Designing a nanobody against a bacterial PqqD family protein

The target is a bacterial PqqD family protein, and the binder is a nanobody, numbered sequentially rather than by an antibody scheme. Every structure here, and every gain, loss or tie, is a computational estimate rather than a measurement.

Target: MSDNESGTPRAKWSRSQRFRLTPAGRDAGNSYRQDIVASRAEAGRKSFDEARGAWAARLALEPTDGLYLGELLEAPRTIQEIVAALDGCGPQRSDVRPAIERLVHVRMMELVEPPPAPPAPRWRW

Starting design: QVQLQESGGGLVQPGGSLRLSCAASGRISSKNYMSWFRQAPGKEREFVATADSSGGKTFYADSVQGRFTVSRDNAKNTVYLQMNSLKPEDTAVYYCAIKDLEYPYIGYSYWGQGTQVTVSS

Here is the predicted structure of the unmutated complex.
């Protein structure tokens, strides 16, 4: 059986597809930074983990979602760019695509639309 | 606290080369990424390249892979971007930024003012 010729499943998004924050995702990402900055006044790793947990619970997100949202505050990114940016920051490489899919599903992130096509040439007259 | 100064931008013809530098002064953590971003007029800022504090882990946006090389001189806290085979679409203001990997991660903590790169005939 030839899987390639039978239309084997493909990734929903191309590897070059970029994502950006929706307005809600930007608000969530900014609130994450604000909560983390506020927790610095209390010092200690426990206070950071508590702030992240409270943030996530308030927004019905996962605590690690703050890392994904935070990476997109600076610029739209491909999944590959997000994987590279978070290497060594906790998330496993295999965790990234499912998390981005979930964040798109809950409307915190969206696909970056391609630029509009150029206008048709004016061949008439 | 940390200050970033880019240099090396300018006007160059298509197919030409430029080398950007970004020197960091002040205290940064021993684990960090120094990165390049760019923004063309009317477009969103985009990621270009990054190098970790060892200089061994590098990553490039697809649009510059094979043409640009990021490197670091840790003794000088300086990141470089060697840009070869430049194209008009590389025209942008190039920004240097530092991501501090000290927990908790909040994104890029420090940004330079940018340096203009213009590629035109």

The starting design sits with CDR3 against the target's helices. Binder residues Tyr103 and Pro104 meet target Phe48, Ile106 meets target Ile36, and Lys99 forms a salt bridge with target Glu71. From CDR2, Lys57 pairs with target Asp87. The framework adds salt bridges to target Arg18, Arg20 and Glu74. Each round edits the best design so far, called the current lead.

Round 1. The modeled complex suggests that Ile106Leu and Gly107Phe together tighten binding relative to the starting design. Binder position 106 shifts from target Ile36 to Leu67 and Cys89. Next door, a glycine that only grazes the target becomes a ring resting against target Tyr32, Arg33 and Ile36. Burying more nonpolar surface probably helps, though this round cannot divide the credit. Both edits enter the current lead.

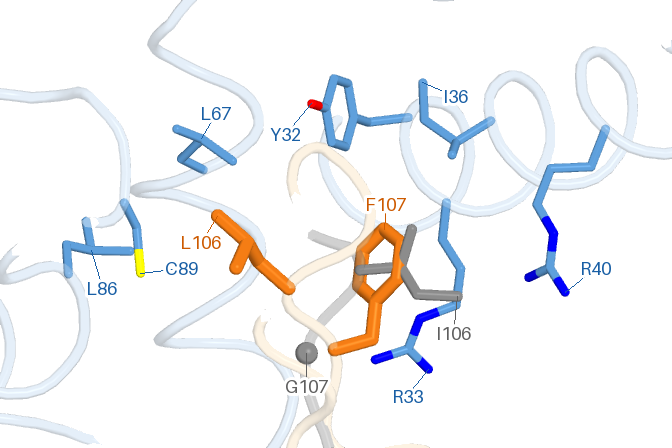
Ile106Leu and Gly107Phe near target Tyr32, Arg33, Ile36, Leu67 and Cys89, with old side chains gray, new ones orange and target residues blue. These views use one predicted model apiece and draw its polar contacts as dashes; the discussion ignores those that don't recur across predictions.

Round 2. For the Tyr33Asp and Leu101Ile variant, predicted binding is far weaker than the current lead's. In the lead, binder Tyr33 in CDR1 touches target Ala85 and hydrogen-bonds to the backbone of Ala84, while binder Leu101 brushes target Cys89. The variant cannot be placed reliably. A short, charged aspartate may replace the ring poorly, but either edit could be responsible.

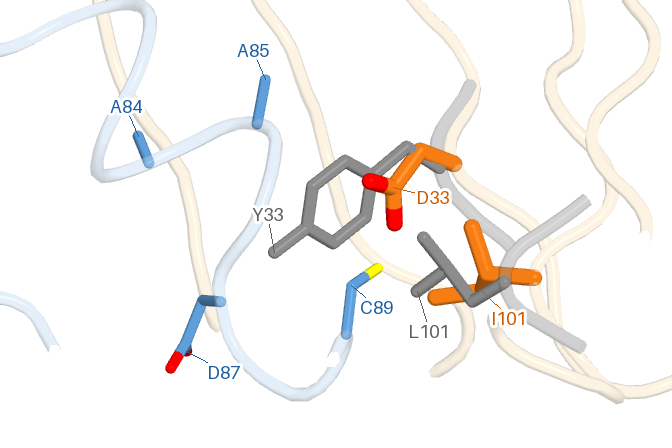
Tyr33Asp and Leu101Ile near target Ala84, Ala85, Asp87 and Cys89.

Round 3. With Tyr33Pro and Tyr103Arg in place, the binder is predicted to fall far short of the current lead. Proline cannot make Tyr33's side-chain hydrogen bond. Arginine removes a ring that meets target Phe48 and hydrogen-bonds to target Arg52, and it brings positive charge to an arginine-rich surface. Either could hurt, and no dependable pose emerges to distinguish them.

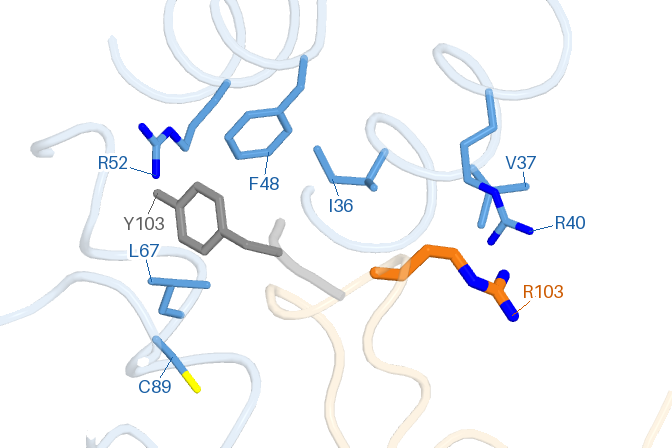
Tyr103Arg, laid onto the earlier design's pose, near target Arg40, Phe48 and Arg52.

Round 4. Modeling suggests that Tyr103Ile with Tyr105Phe greatly loosens binding. Binder position 103 again loses its ring and hydroxyl, while position 105, which lies against target Arg40, loses only a hydroxyl. The first is the larger chemical change, but the variant's placement is too uncertain to show which matters.

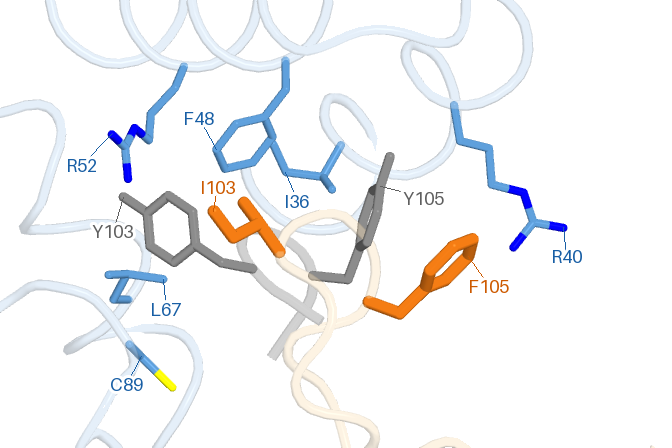
Tyr103Ile and Tyr105Phe near target Ile36, Arg40, Phe48 and Arg52.

Round 5. The Pro104His variant has computed binding on par with the current lead's. Histidine finds no lasting partner where proline met target Phe48, and binder Tyr103 also lets go of that residue. The proline contact therefore seems dispensable, and the lead is unchanged.

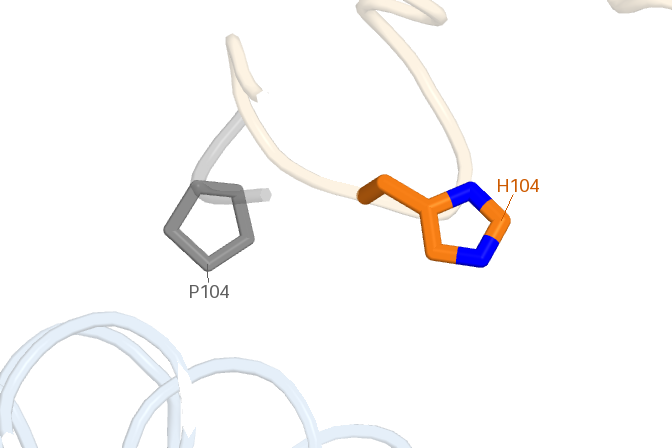
Pro104His, with the old binder laid onto the new pose and no target residue close enough to draw.

Round 6. With Pro104Trp, the binder is expected to outbind the current lead. Proline's contact with target Phe48 gives way to a light touch on target Arg45. A broad indole can lie against arginine and aromatic side chains, but so slight a contact does not itself explain the gain. Trp104 is carried forward.

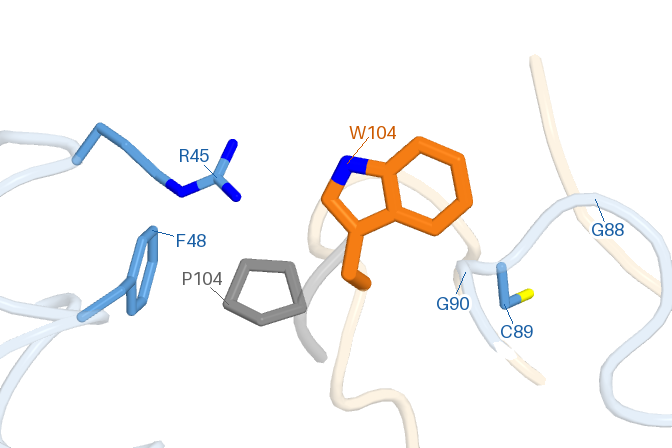
Pro104Trp near target Arg45, Phe48 and Cys89.

Round 7. The model suggests that Lys99Trp sharply weakens binding. Binder Lys99, at the base of CDR3, pairs with target Glu71 and hydrogen-bonds to the backbone of target Ala85. Tryptophan is bulky and uncharged, and the variant finds no trustworthy pose. This site probably needs a slender, positive side chain.

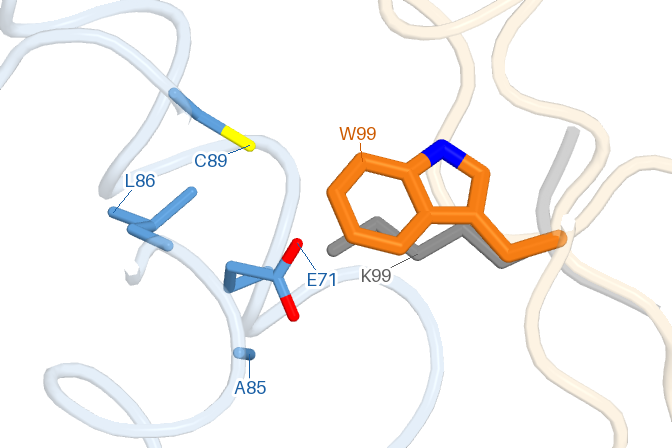
Lys99Trp, laid onto the earlier design's pose, near target Glu71, Ala85 and Leu86.

Round 8. For Phe107Thr, predicted binding is weaker than the current lead's. Threonine hydrogen-bonds to target Arg33 and touches Leu67 and Gly70, but gives up the ring's fit against target Tyr32 and Ile36. Contacts also shift elsewhere. New hydrogen bonds apparently do not repay the lost nonpolar cover, so Phe107 stays.

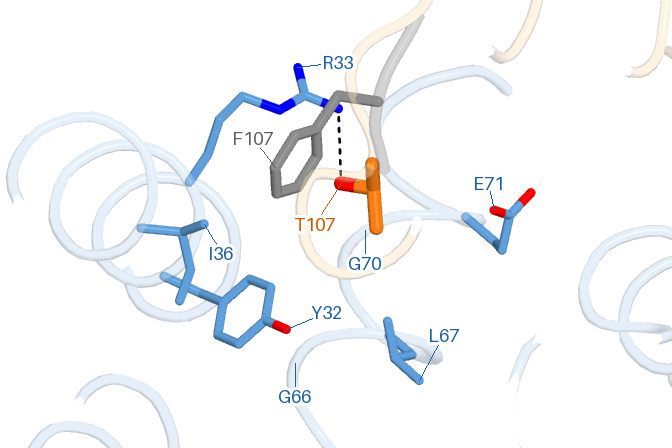
Phe107Thr near target Tyr32, Arg33, Ile36, Leu67 and Gly70.

Round 9. Carrying Tyr103Trp and Tyr105Leu, the binder appears in the model to match the current lead. Tryptophan sits more firmly against target Phe48 than tyrosine does, and binder position 105 moves from target Ile36 to Arg40. Both substitutions may be tolerated, or one may offset the other. Neither is kept.

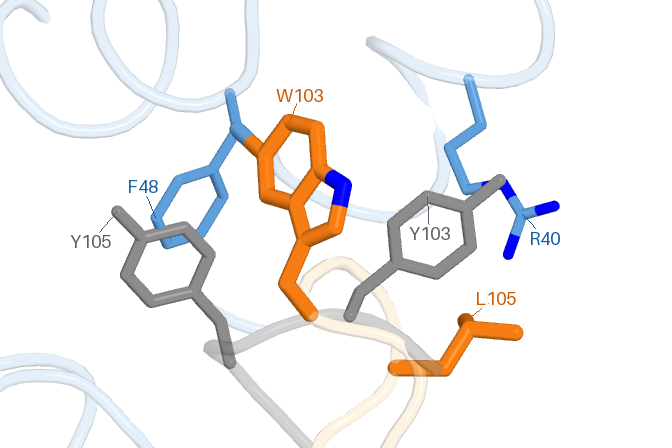
Tyr103Trp and Tyr105Leu near target Arg40 and Phe48, with the old binder laid onto the new pose.

Round 10. The modeled complex suggests that Ser29Glu strengthens binding. This CDR1 serine has no steady partner, and glutamate only just reaches target Arg40. Elsewhere, binder Tyr33 gains a hydrogen bond to the backbone of target Ala85 as Lys99 loses its own, and binder Lys57 parts from target Asp87. The charges of Glu29 and Arg40 are complementary, but no salt bridge forms and the cause of the gain is unclear. Glu29 joins the current lead.

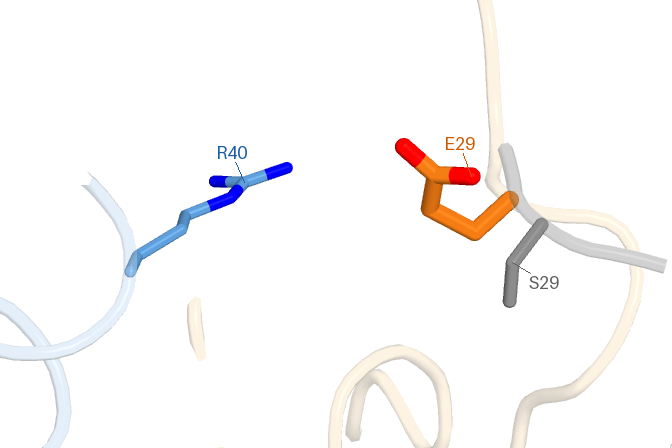
Ser29Glu near target Arg40.

Round 11. The Trp104His variant is predicted to bind more weakly than the current lead. In this lead, binder Trp104 lies against target Arg45 and Phe48, whereas histidine only skims target Phe48 and Leu67. Together with rounds 5 and 6, this suggests that the larger ring covers the patch better than either histidine or proline.

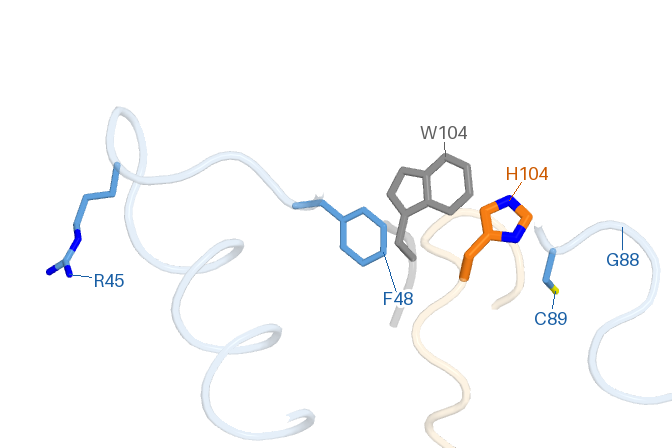
Trp104His near target Arg45, Phe48 and Cys89.

Round 12. With Asp52Arg and Tyr103Leu, the binder is expected to underperform the current lead by a wide margin. In CDR2, an aspartate with no steady contact becomes an arginine that salt-bridges to target Asp87 and hydrogen-bonds to its backbone. Binder position 103 trades a ring against target Arg40 for a leucine against target Arg45. The added polar contacts do not rescue the pair.

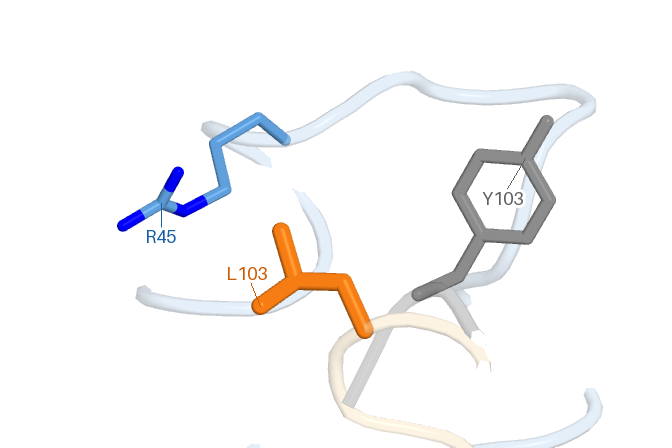
Tyr103Leu near target Arg45, with the old binder laid onto the new pose.

Round 13. Modeling suggests that Asp52Arg alone loosens binding. The arginine again reaches the backbone of target Asp87, this time without a salt bridge, and the contacts do not explain the loss. Because the drop is smaller than in round 12, Tyr103Leu probably carries a cost of its own. Binder Asp52 stays.

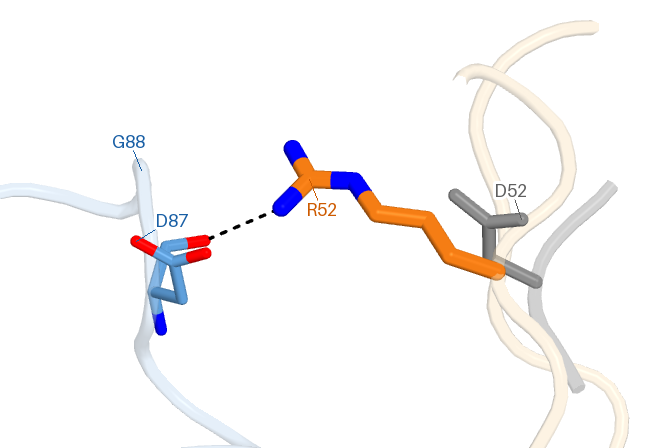
Asp52Arg near target Asp87 and Gly88.

Round 14. For Phe107Lys, computed binding is far weaker than the current lead's. The binder's phenylalanine nestles among target Tyr32, Arg33, Ile36 and Leu73, while the lysine variant has no reliable placement. A positive charge likely suits this largely nonpolar site, bordered by arginine, even less than threonine does.

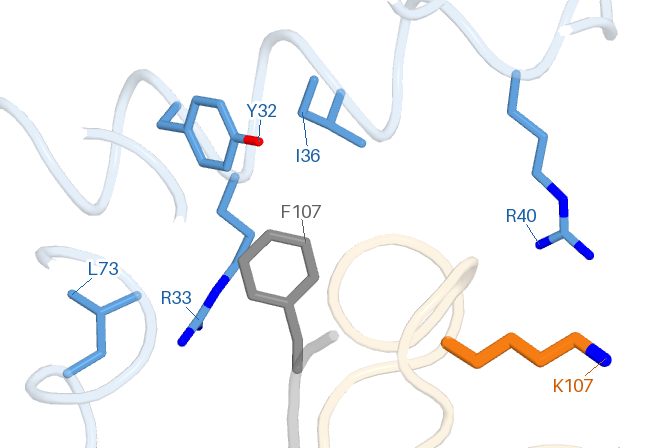
Phe107Lys, laid onto the earlier design's pose, near target Tyr32, Arg33, Ile36 and Leu73.

Round 15. With Leu101Ser, the binder is predicted to trail the current lead. Neither residue holds a steady target contact, yet binder Tyr33 loses its hold on target Ala85. The leucine may act indirectly, supporting CDR3 and its neighbors, and it is retained.

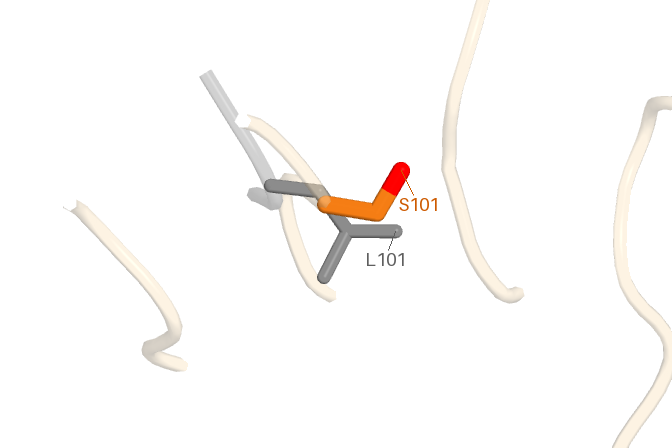
Leu101Ser, with no target residue close enough to draw.

Round 16. The model suggests that Leu106Ile, a return to the starting residue, weakens binding. Both isomers touch target Cys89, so shape is the likely difference: isoleucine branches closer to the backbone. Binder Lys57 regains its salt bridge to target Asp87, as in several other weaker variants, while Tyr33 loses its hydrogen bond. Leu106 thus earns some credit independently of Phe107.

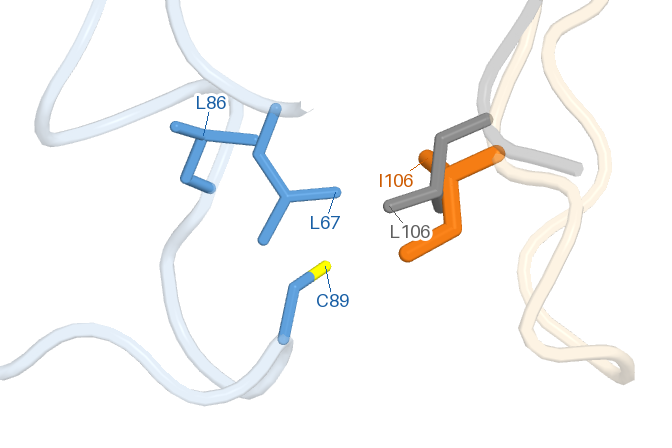
Leu106Ile near target Leu67, Leu86 and Cys89.

Round 17. The Glu29Trp variant has predicted binding level with the current lead's. The faint contact with target Arg40 disappears at no evident cost, so negative charge is unlikely to be the whole explanation for round 10. Binder Glu29 remains.

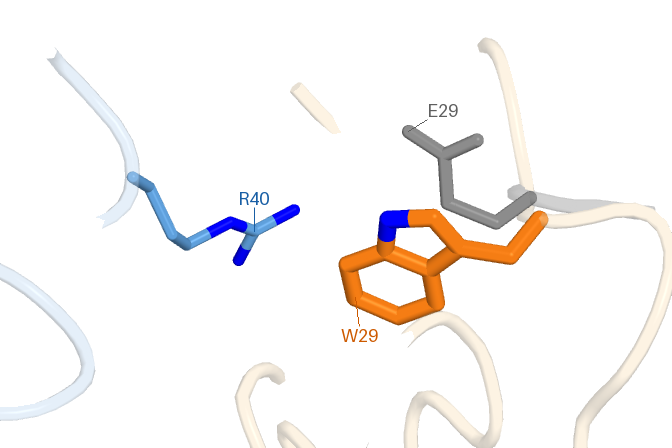
Glu29Trp near target Arg40.

Round 18. With Tyr105Phe, the binder is expected to match the current lead. The ring still rests on target Ile36 and Arg40, and only the hydrogen bond to Arg40 is lost, so the hydroxyl seems optional. This points to Tyr103Ile as the likelier problem in round 4, although that round used an earlier lead. Tyr105 is kept.

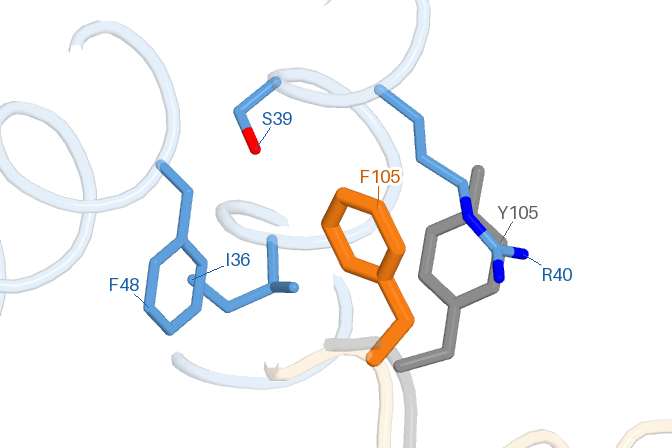
Tyr105Phe near target Ile36, Arg40 and Phe48.

The best design overall is the lead from round 10, carrying Ser29Glu, Pro104Trp, Ile106Leu and Gly107Phe. Its predicted binding is far stronger than the starting design's, and its interface is modeled with confidence.

Final design: QVQLQESGGGLVQPGGSLRLSCAASGRIESKNYMSWFRQAPGKEREFVATADSSGGKTFYADSVQGRFTVSRDNAKNTVYLQMNSLKPEDTAVYYCAIKDLEYWYLFYSYWGQGTQVTVSS

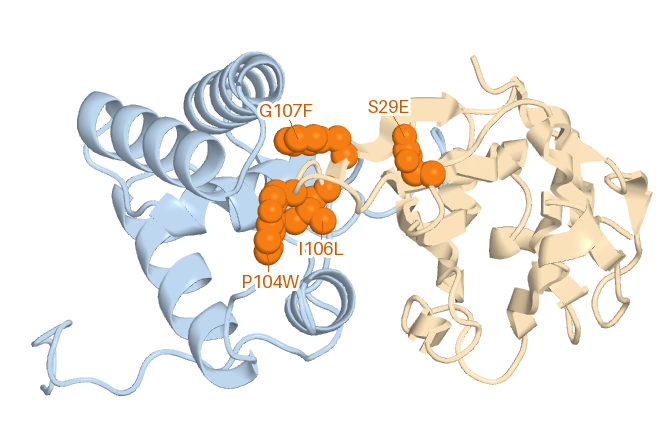
The whole final complex, with the target pale blue, the binder pale orange and side chains that differ from the start as orange spheres.

Against this target, the predictions favor a CDR3 that covers the helices with large aromatic and nonpolar side chains. They prefer phenylalanine at binder position 107 against target Tyr32, Arg33, Ile36 and Leu73, tryptophan at 104 against target Arg45 and Phe48, and leucine at 106 against target Cys89. Position 103 appears to want an aromatic ring, while 105 accepts tyrosine or phenylalanine. Glutamate or tryptophan serves at 29, for reasons the contacts leave open.

Around this core, the predictions favor keeping binder Lys99 opposite target Glu71, along with Leu101 and Asp52. Binder Tyr33 beside target Ala85 also looks worth keeping, though it is only ever changed in pairs. The framework salt bridges to target Arg15, Arg20 and Glu74 are present but untested. The changes to avoid are polar or charged residues at 107, tryptophan at 99, arginine at 52, serine at 101 and probably any nonaromatic residue at 103. An extra hydrogen bond or salt bridge is no guarantee of better predicted binding here, especially when it costs a well-fitted ring.